# Shaping a minibinder against a Lentinula phosphatase-like protein

The starting design is a 64-residue minibinder with a helix and three strands at the interface. Its target is a protein-tyrosine phosphatase-like protein from Lentinula. Every structure and binding outcome here is a computer prediction, not a measurement.

Target: MSHCSADQYPTPLLLACEYPSTPKNPYRPKLDALLKAGVCTFIDLTECGELSPYSNILCGRAALLGIDPATIEYHNFPIRSLPQSAESMNYVLDVLRDNEVRTRISAVHCRGGIGRTGMVIGCWLVQSGIAKDGDEALQIIAKEWCTVEKCKRFSHSPETGPQFQFVQQWMRRDRSWCASLQKAQSVV

Starting design: MTEEEAIKLAERIIKAIAEELGKSPEEIKKKKKIYKSDGKEYALFPFTIGDNEFYIRFLAKLKK

Predicted structure:
């Protein structure tokens, strides 16, 4: 029996959220909720040691929920404060594009789903062709962010000047470059 | 996907997440937005479940 959510929805749906695991709950209800909702790929932008990891239990949680663990992917692409390289962002965007092509639902997150996650959203808007440049991407994000209850506590997404500037300077990358990187990764 | 398909999918997903977290439909706060950029359409839907318990943004590229 195939997992119904990924196979039934040929939609490139991206979720951006806060870290989906809390140490205060032993079975991780947020993680389970995302899995049951059909999220197949988890992109974790947090640094090693920043938060209690969930990667080692992810496949076990999927199996307990009746989801084939082979359909679940986890990628950790830590985003540091500065300097952040274009190459590391390209890896994130490559995973998102791969999941779009495979019609899989992806979740991208950091700690709060605001700063580093906002950087990924901004670059994704440019790379996907939705925004013509980083300035337009930032305007799209700001327009949505001002309607969100969280903006009363966290006035910007992405959160910091350097994160904003990173998106502002982002230029859409050549697809052939992305294919070359995928070859190098598969050799390893 | 169409705007209607994206909305239905996002609402199905957020309801399933809220249910798993033990939250009622009334505890889901949402705002739907459709934006065009150079003739392209996309969707960005922010949701908050519970009293700031879980915050989720859905992003989708839409067909005309």
């Amino acid at each position: 029996m195939s997992h119904c959510s990924a196979d039934q929805y040929p939609t490139p749906l991206l979720l951006a959220c806060e870290y989906p695991s809390t140490p205060k709950n032993p079975y991780r209800p947020k993680l389970d909720a995302l899995l049951k909702a059909g999220v197949c790929t988890f992109i974790d932008l947090t640094e090693c040691g920043e938060l209690s990891p969930y990667s080692n239990i992810l496949c076990g949680r999927a199996a307990l929920l009746g989801i084939d663990p082979a359909t679940i992917e986890y990628h950790n692409f830590p985003i540091r404060s500065l300097p952040q390289s274009a190459e590391s962002m390209n890896y994130v965007l490559d995973v998102l594009r791969d999941n779009e092509v495979r019609t899989r639902i992806s979740a991208v997150h950091c700690r709060g789903g605001i700063g580093r996650t906002g950087m990924v959203i901004g670059c994704w808007l440019v790379q996907s062709g939705i925004a013509k440049d980083g300035d337009e991407a930032l305007q799209i994000i700001a327009k949505e962010w001002c309607t969100v209850e969280k903006c009363k506590r966290f006035s910007h997404s992405p959160e910091t000047g350097p994160q904003f500037q990173f998106v502002q300077q982002w230029m859409r990358r050549d697809r052939s470059w992305c294919a070359s990187l995928q070859k190098a990764q598969s050799v390893v | 996907m169409t705007e209607e398909e994206a909305i239905k999918l996002a609402e199905r997903i957020i309801k399933a997440i809220a249910e798993e977290l033990g939250k009622s439909p009334e505890e889901i706060k949402k705002k739907k937005k459709i934006y065009k950029s150079d003739g392209k359409e996309y969707a960005l839907f922010p949701f908050t479940i519970g009293d700031n318990e879980f915050y989720i943004r859905f992003l989708a590229k839409l067909k005309k």

The binder's third strand pairs with the target's backbone at Leu14 and Ala16, while its helix lies against target Ala33 and Ala37. Each design below is compared with the parent sequence, the best so far. Replaced residues belong to the binder, and the residues they contact belong to the target.

## p.Leu9Gln + p.Leu59Ala

Leu9 touches Thr11 and Leu13, while Leu59 bonds to the Leu14 backbone and meets Ile121 and Trp124. What happens when they become glutamine and alanine?

The design is predicted to bind more weakly. Neither new residue holds a contact, and the binder shifts. Alanine may be too small to anchor the strand, though both replacements could contribute.

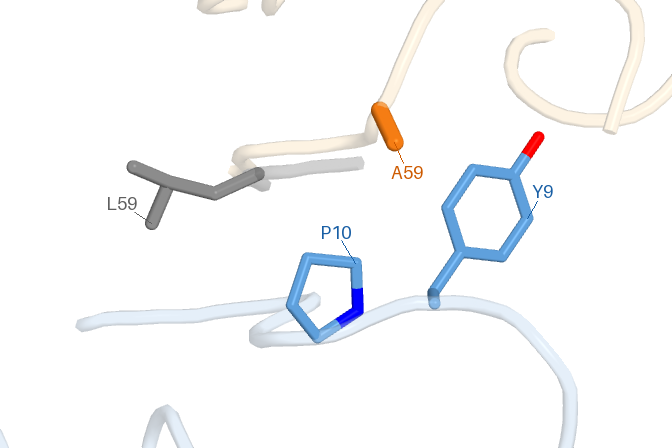
p.Leu59Ala near target Tyr9 and Pro10, with the old binder overlaid on the new pose; old side chains are gray, new ones orange and target residues blue. Each close-up shows one of several predicted models, with close polar atoms joined by dashes; the discussion ignores those that don't recur across predictions.

## p.Met1Glu + p.Pro46Ile

Met1 rests on Thr11, and Pro46 on Val148. How do glutamate and isoleucine compare?

The predicted effect is negative. Glu1 has no lasting partner, and Ile46 meets Glu144 instead. Binder Lys29 and Lys31 lose Glu149 and Thr147, suggesting that this edge loosens.

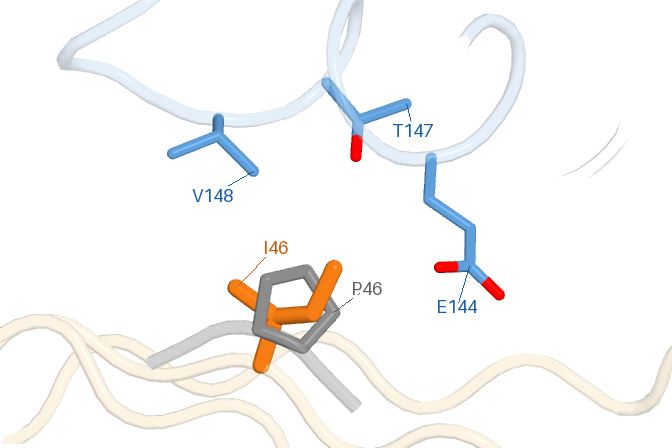
p.Pro46Ile with target Glu144, Thr147 and Val148.

## p.Phe58Ile + p.Leu59Ile

Phe58 covers Leu13 and Leu15, and Leu59 contacts Leu14, Ile121 and Trp124. What does isoleucine do at both positions?

This design is predicted to bind more tightly and becomes the parent sequence. Most contacts persist, including the backbone bond to Leu14. Isoleucine favors strands, so the pair may steady this one while keeping it hydrophobic.

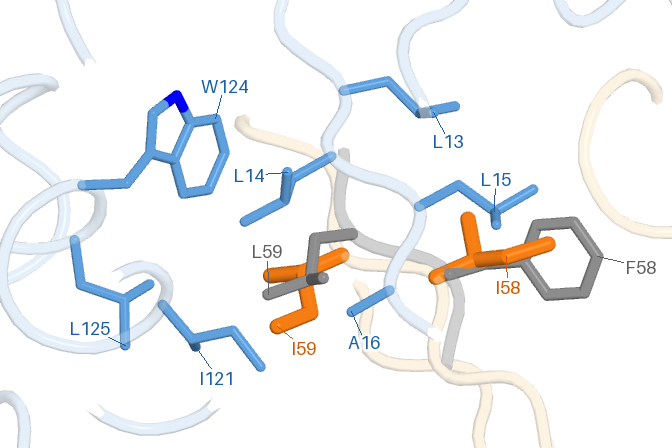
p.Phe58Ile and p.Leu59Ile with target Leu13, Leu14, Leu15, Ile121 and Trp124.

## p.Met1Ala + p.Phe54Ala

Met1 now touches Pro12, and Phe54 sits among Cys17, Glu18, Lys30 and Leu34. What follows from trimming both to alanine?

Weaker binding is predicted. Ala1 reaches Thr11, but Ala54 only grazes Glu18. The space vacated by the ring is the likelier cause.

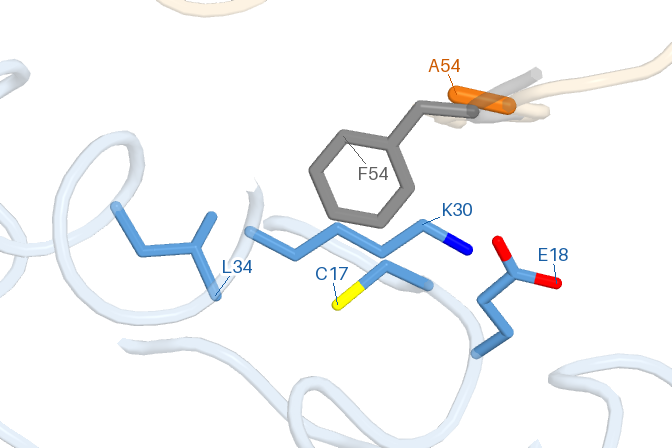
p.Phe54Ala with target Cys17, Glu18, Lys30 and Leu34.

## p.Leu9Tyr + p.Arg12Lys

Leu9 touches Leu13, and Arg12 has no regular partner. How do tyrosine and lysine fare?

Predicted binding is essentially unchanged, so the parent sequence stays. The tyrosine lies against target Tyr9, Pro10 and Thr11, and Lys12 brushes target Tyr9. The new contacts may merely offset the old one.

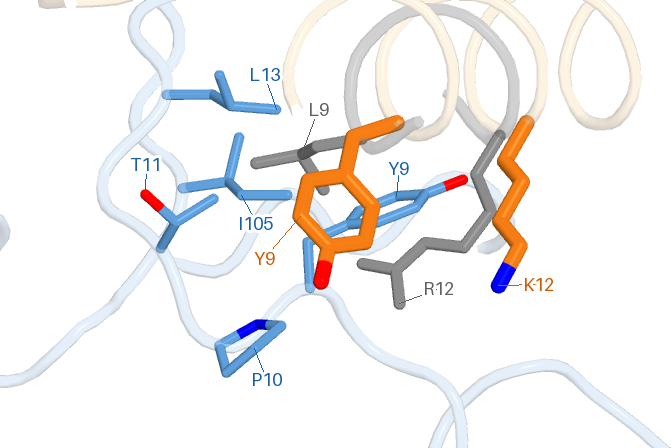
p.Leu9Tyr and p.Arg12Lys with target Tyr9, Pro10, Thr11 and Leu13.

## p.Arg12Ile + p.Lys61Asp

Arg12 is free, while Lys61 pairs with the Pro12 backbone and touches Ile130. What comes of exchanging these positive residues for isoleucine and aspartate?

The predicted effect is strongly negative. The binder cannot be placed reliably, so contacts offer no explanation. Aspartate, short and poorly suited to strands, is one suspect.

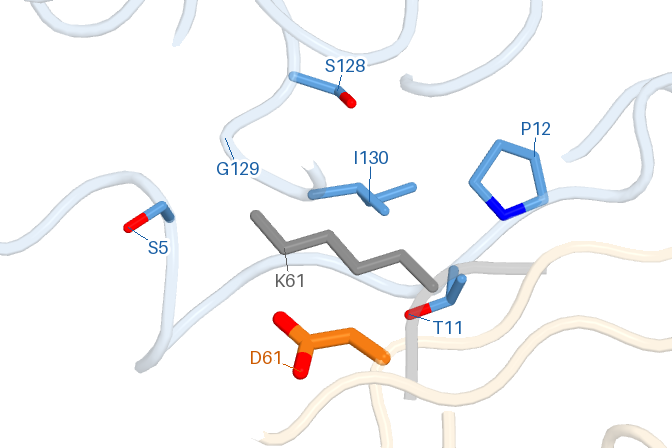
p.Lys61Asp with target Pro12, Ser128 and Ile130.

## p.Glu20His + p.Phe54Tyr

Glu20 forms a salt bridge with Lys36 but lies near the like-charged Asp32, and Phe54 occupies its site beside Leu34. How do histidine and tyrosine perform?

The design is predicted to bind far more weakly, and its position is uncertain. Tyrosine's hydroxyl might not fit the site, but the histidine could also be responsible.

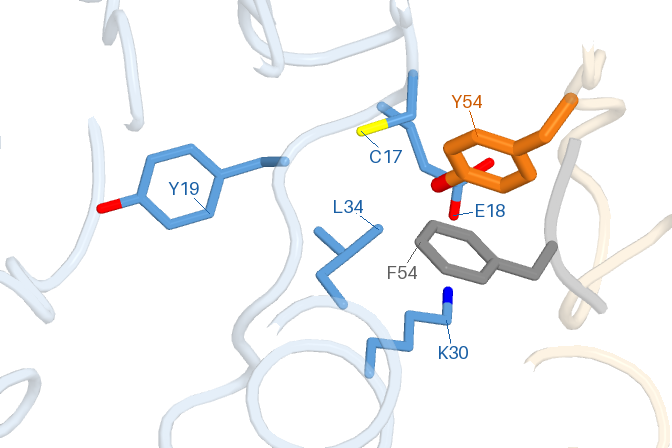
p.Phe54Tyr, overlaid on the parent's pose, with target Cys17, Glu18, Lys30 and Leu34.

## p.Tyr42Met + p.Asn52Asp

Tyr42 contacts Ile130 and Ile140, and Asn52 skims Glu149. What do methionine and aspartate bring?

The predicted effect is neutral, and neither is kept. Met42 meets Leu125 and Ile130, apparently an adequate hydrophobic substitute, while Asp52 only brushes Glu18 and Lys30.

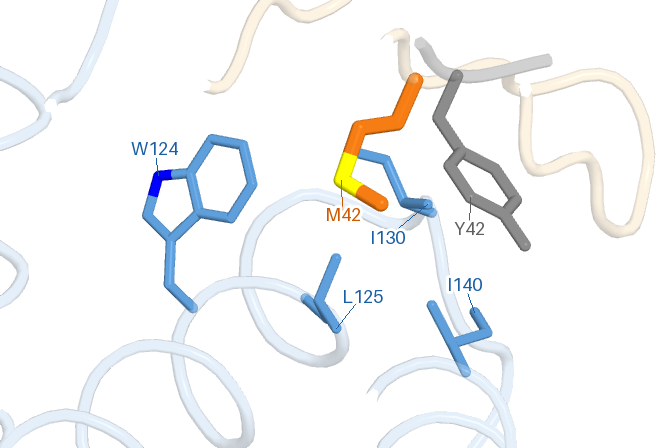
p.Tyr42Met with target Leu125, Ile130 and Ile140.

## p.Arg12Trp + p.Lys40Tyr

Arg12 lacks a partner, and Lys40 lightly touches Gly129. What is the effect of aromatic rings here?

It is predicted to be negative. Trp12 reaches Tyr9 and Ala37, and Tyr40 grazes Ser128. Binder Leu21 loses Ala33, but the contacts do not clearly explain the result.

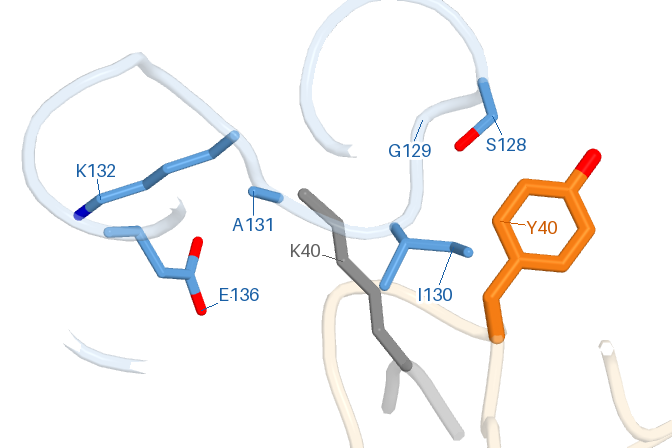
p.Lys40Tyr with target Ser128, Gly129 and Ile130.

## p.Leu21Ala + p.Lys31Gly

Leu21 lies against Pro29, Lys30 and Ala33, and Lys31 against Thr147. What happens when both shrink?

The design is predicted to bind more weakly. Ala21 retains only a faint contact with Pro29, and Gly31 has none. Lost packing probably matters, and glycine may also loosen its strand.

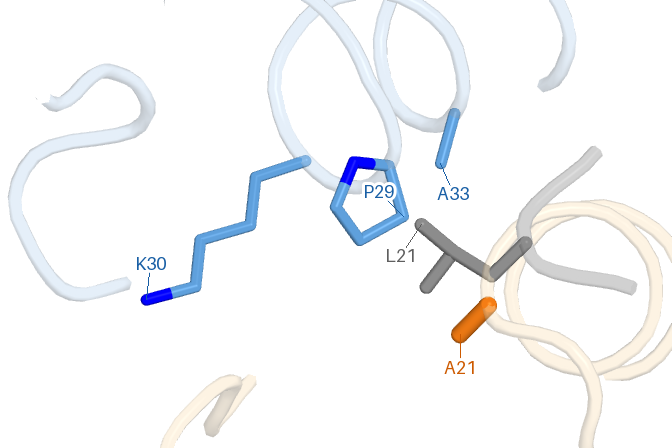
p.Leu21Ala with target Pro29, Lys30 and Ala33.

## p.Asp38Asn + p.Tyr55His

Asp38 has no stable contact, while Tyr55 hydrogen-bonds to Glu144 and touches Trp145 and Val148. How do asparagine and histidine compare?

The predicted effect is positive, and both enter the parent sequence. Asn38 meets Lys132, and His55 rests on Lys150. Removing a negative charge near target Glu136 may help, though neither replacement is tested alone.

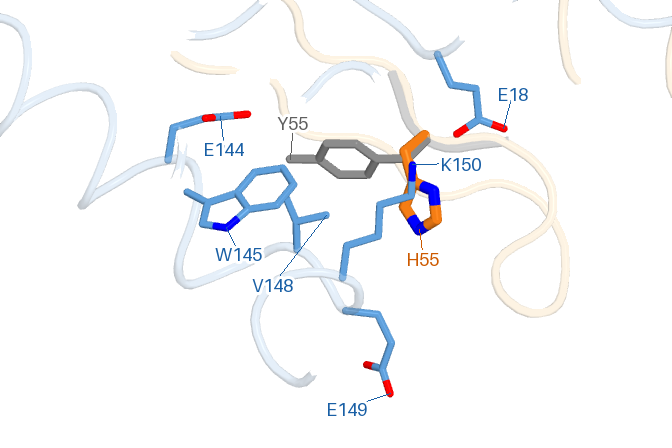
p.Tyr55His with target Glu144, Trp145, Val148 and Lys150.

## p.Glu20Asn + p.Lys61Arg

Glu20 touches Asp32, Ala33 and Lys36, while Lys61 bonds to the backbones of Pro12 and Ser128 and touches Ile130. What changes with asparagine and arginine?

Binding is predicted to weaken. Asn20 removes the like-charge pairing, and Arg61 gains a salt bridge with Glu100, but Pro12 and Ile130 lose their contact with position 61. That loss may outweigh the gains.

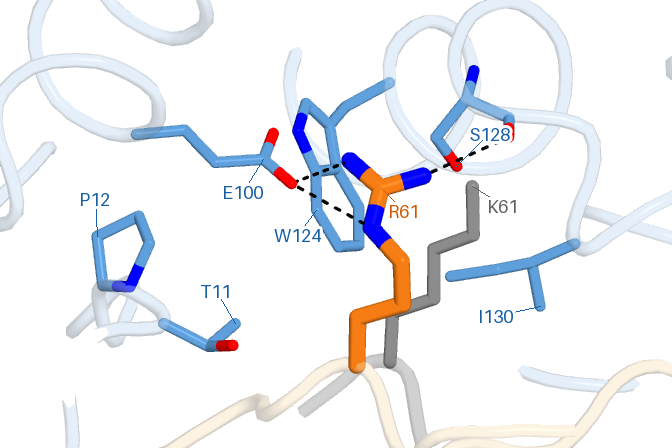
p.Lys61Arg with target Pro12, Glu100, Ser128 and Ile130.

## p.Leu44Met + p.Phe54Glu

Leu44 leans on Glu144, and Phe54 still sits among Cys17, Glu18, Lys30 and Leu34. How do methionine and glutamate fare?

This design is predicted to bind much more weakly. Met44 keeps the old contact. Glu54 forms a salt bridge with Lys30, but loses Cys17 and Leu34 and brings negative charge beside Glu18, probably a poor exchange.

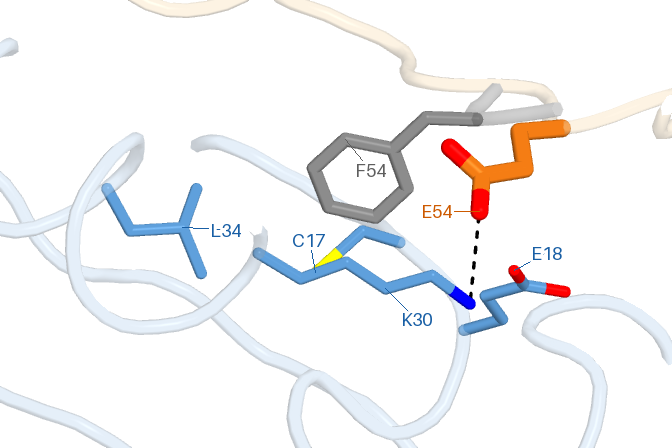
p.Phe54Glu with target Cys17, Glu18, Lys30 and Leu34.

## p.Leu9Gln + p.Asn52Asp

Leu9 contacts Leu13, and Asn52 contacts Glu149. What do these previously tried replacements do together?

The design is predicted to bind more tightly and becomes the parent sequence. Gln9 hydrogen-bonds to Thr11, and Asp52 forms a salt bridge with Arg153. Neither interaction appeared in the earlier pairings, so their value probably depends on the surrounding sequence.

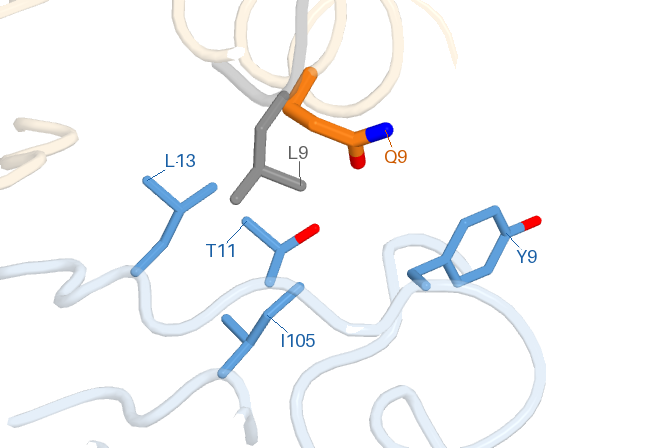
p.Leu9Gln with target Tyr9, Thr11 and Leu13.

## p.Lys29Asn + p.Pro46His

Lys29 just reaches Glu149, and Pro46 rests on Val148. What follows with asparagine and histidine?

The predicted effect is negative. Asn29 makes no lasting contact, while His46 bonds to Glu144 and touches Trp145 and Val148. As with isoleucine at 46, binder Lys31 loses an interaction with Thr147, suggesting that larger residues disturb this edge.

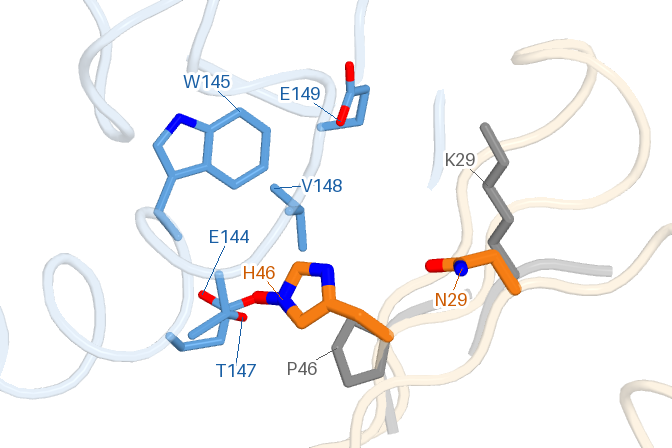
p.Pro46His and p.Lys29Asn with target Glu144, Trp145, Thr147, Val148 and Glu149.

## What this target wants

The best design carries p.Leu9Gln + p.Asp38Asn + p.Asn52Asp + p.Tyr55His + p.Phe58Ile + p.Leu59Ile. It is predicted to bind far more tightly than the start, with a confidently modelled interface.

Final design: MTEEEAIKQAERIIKAIAEELGKSPEEIKKKKKIYKSNGKEYALFPFTIGDDEFHIRIIAKLKK

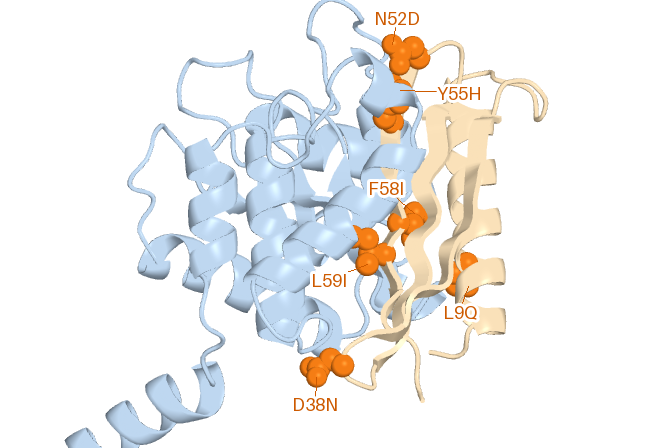
The final complex, with the target pale blue, the binder pale orange and the changed side chains as orange spheres.

Because replacements come in pairs, preferences at single positions are inferences. The predictions favor a binder strand paired with target Leu14 and Ala16, with isoleucines at 58 and 59 covering target Leu13, Leu15, Ile121 and Trp124. They also favor phenylalanine at 54 and leucine at 21 against the target helix around Lys30, and compact proline at 46 beside target Val148.

Around this core, they favor polar binder residues: Gln9 at target Thr11, Asn38 at Lys132, Asp52 at Arg153, His55 at Lys150, Glu20 at Lys36 and Lys61 near Glu100 and Ile130. They disfavor alanine at 21, 54 or 59, tyrosine or glutamate at 54, and aspartate or arginine at 61. An added salt bridge does not appear to repay lost packing.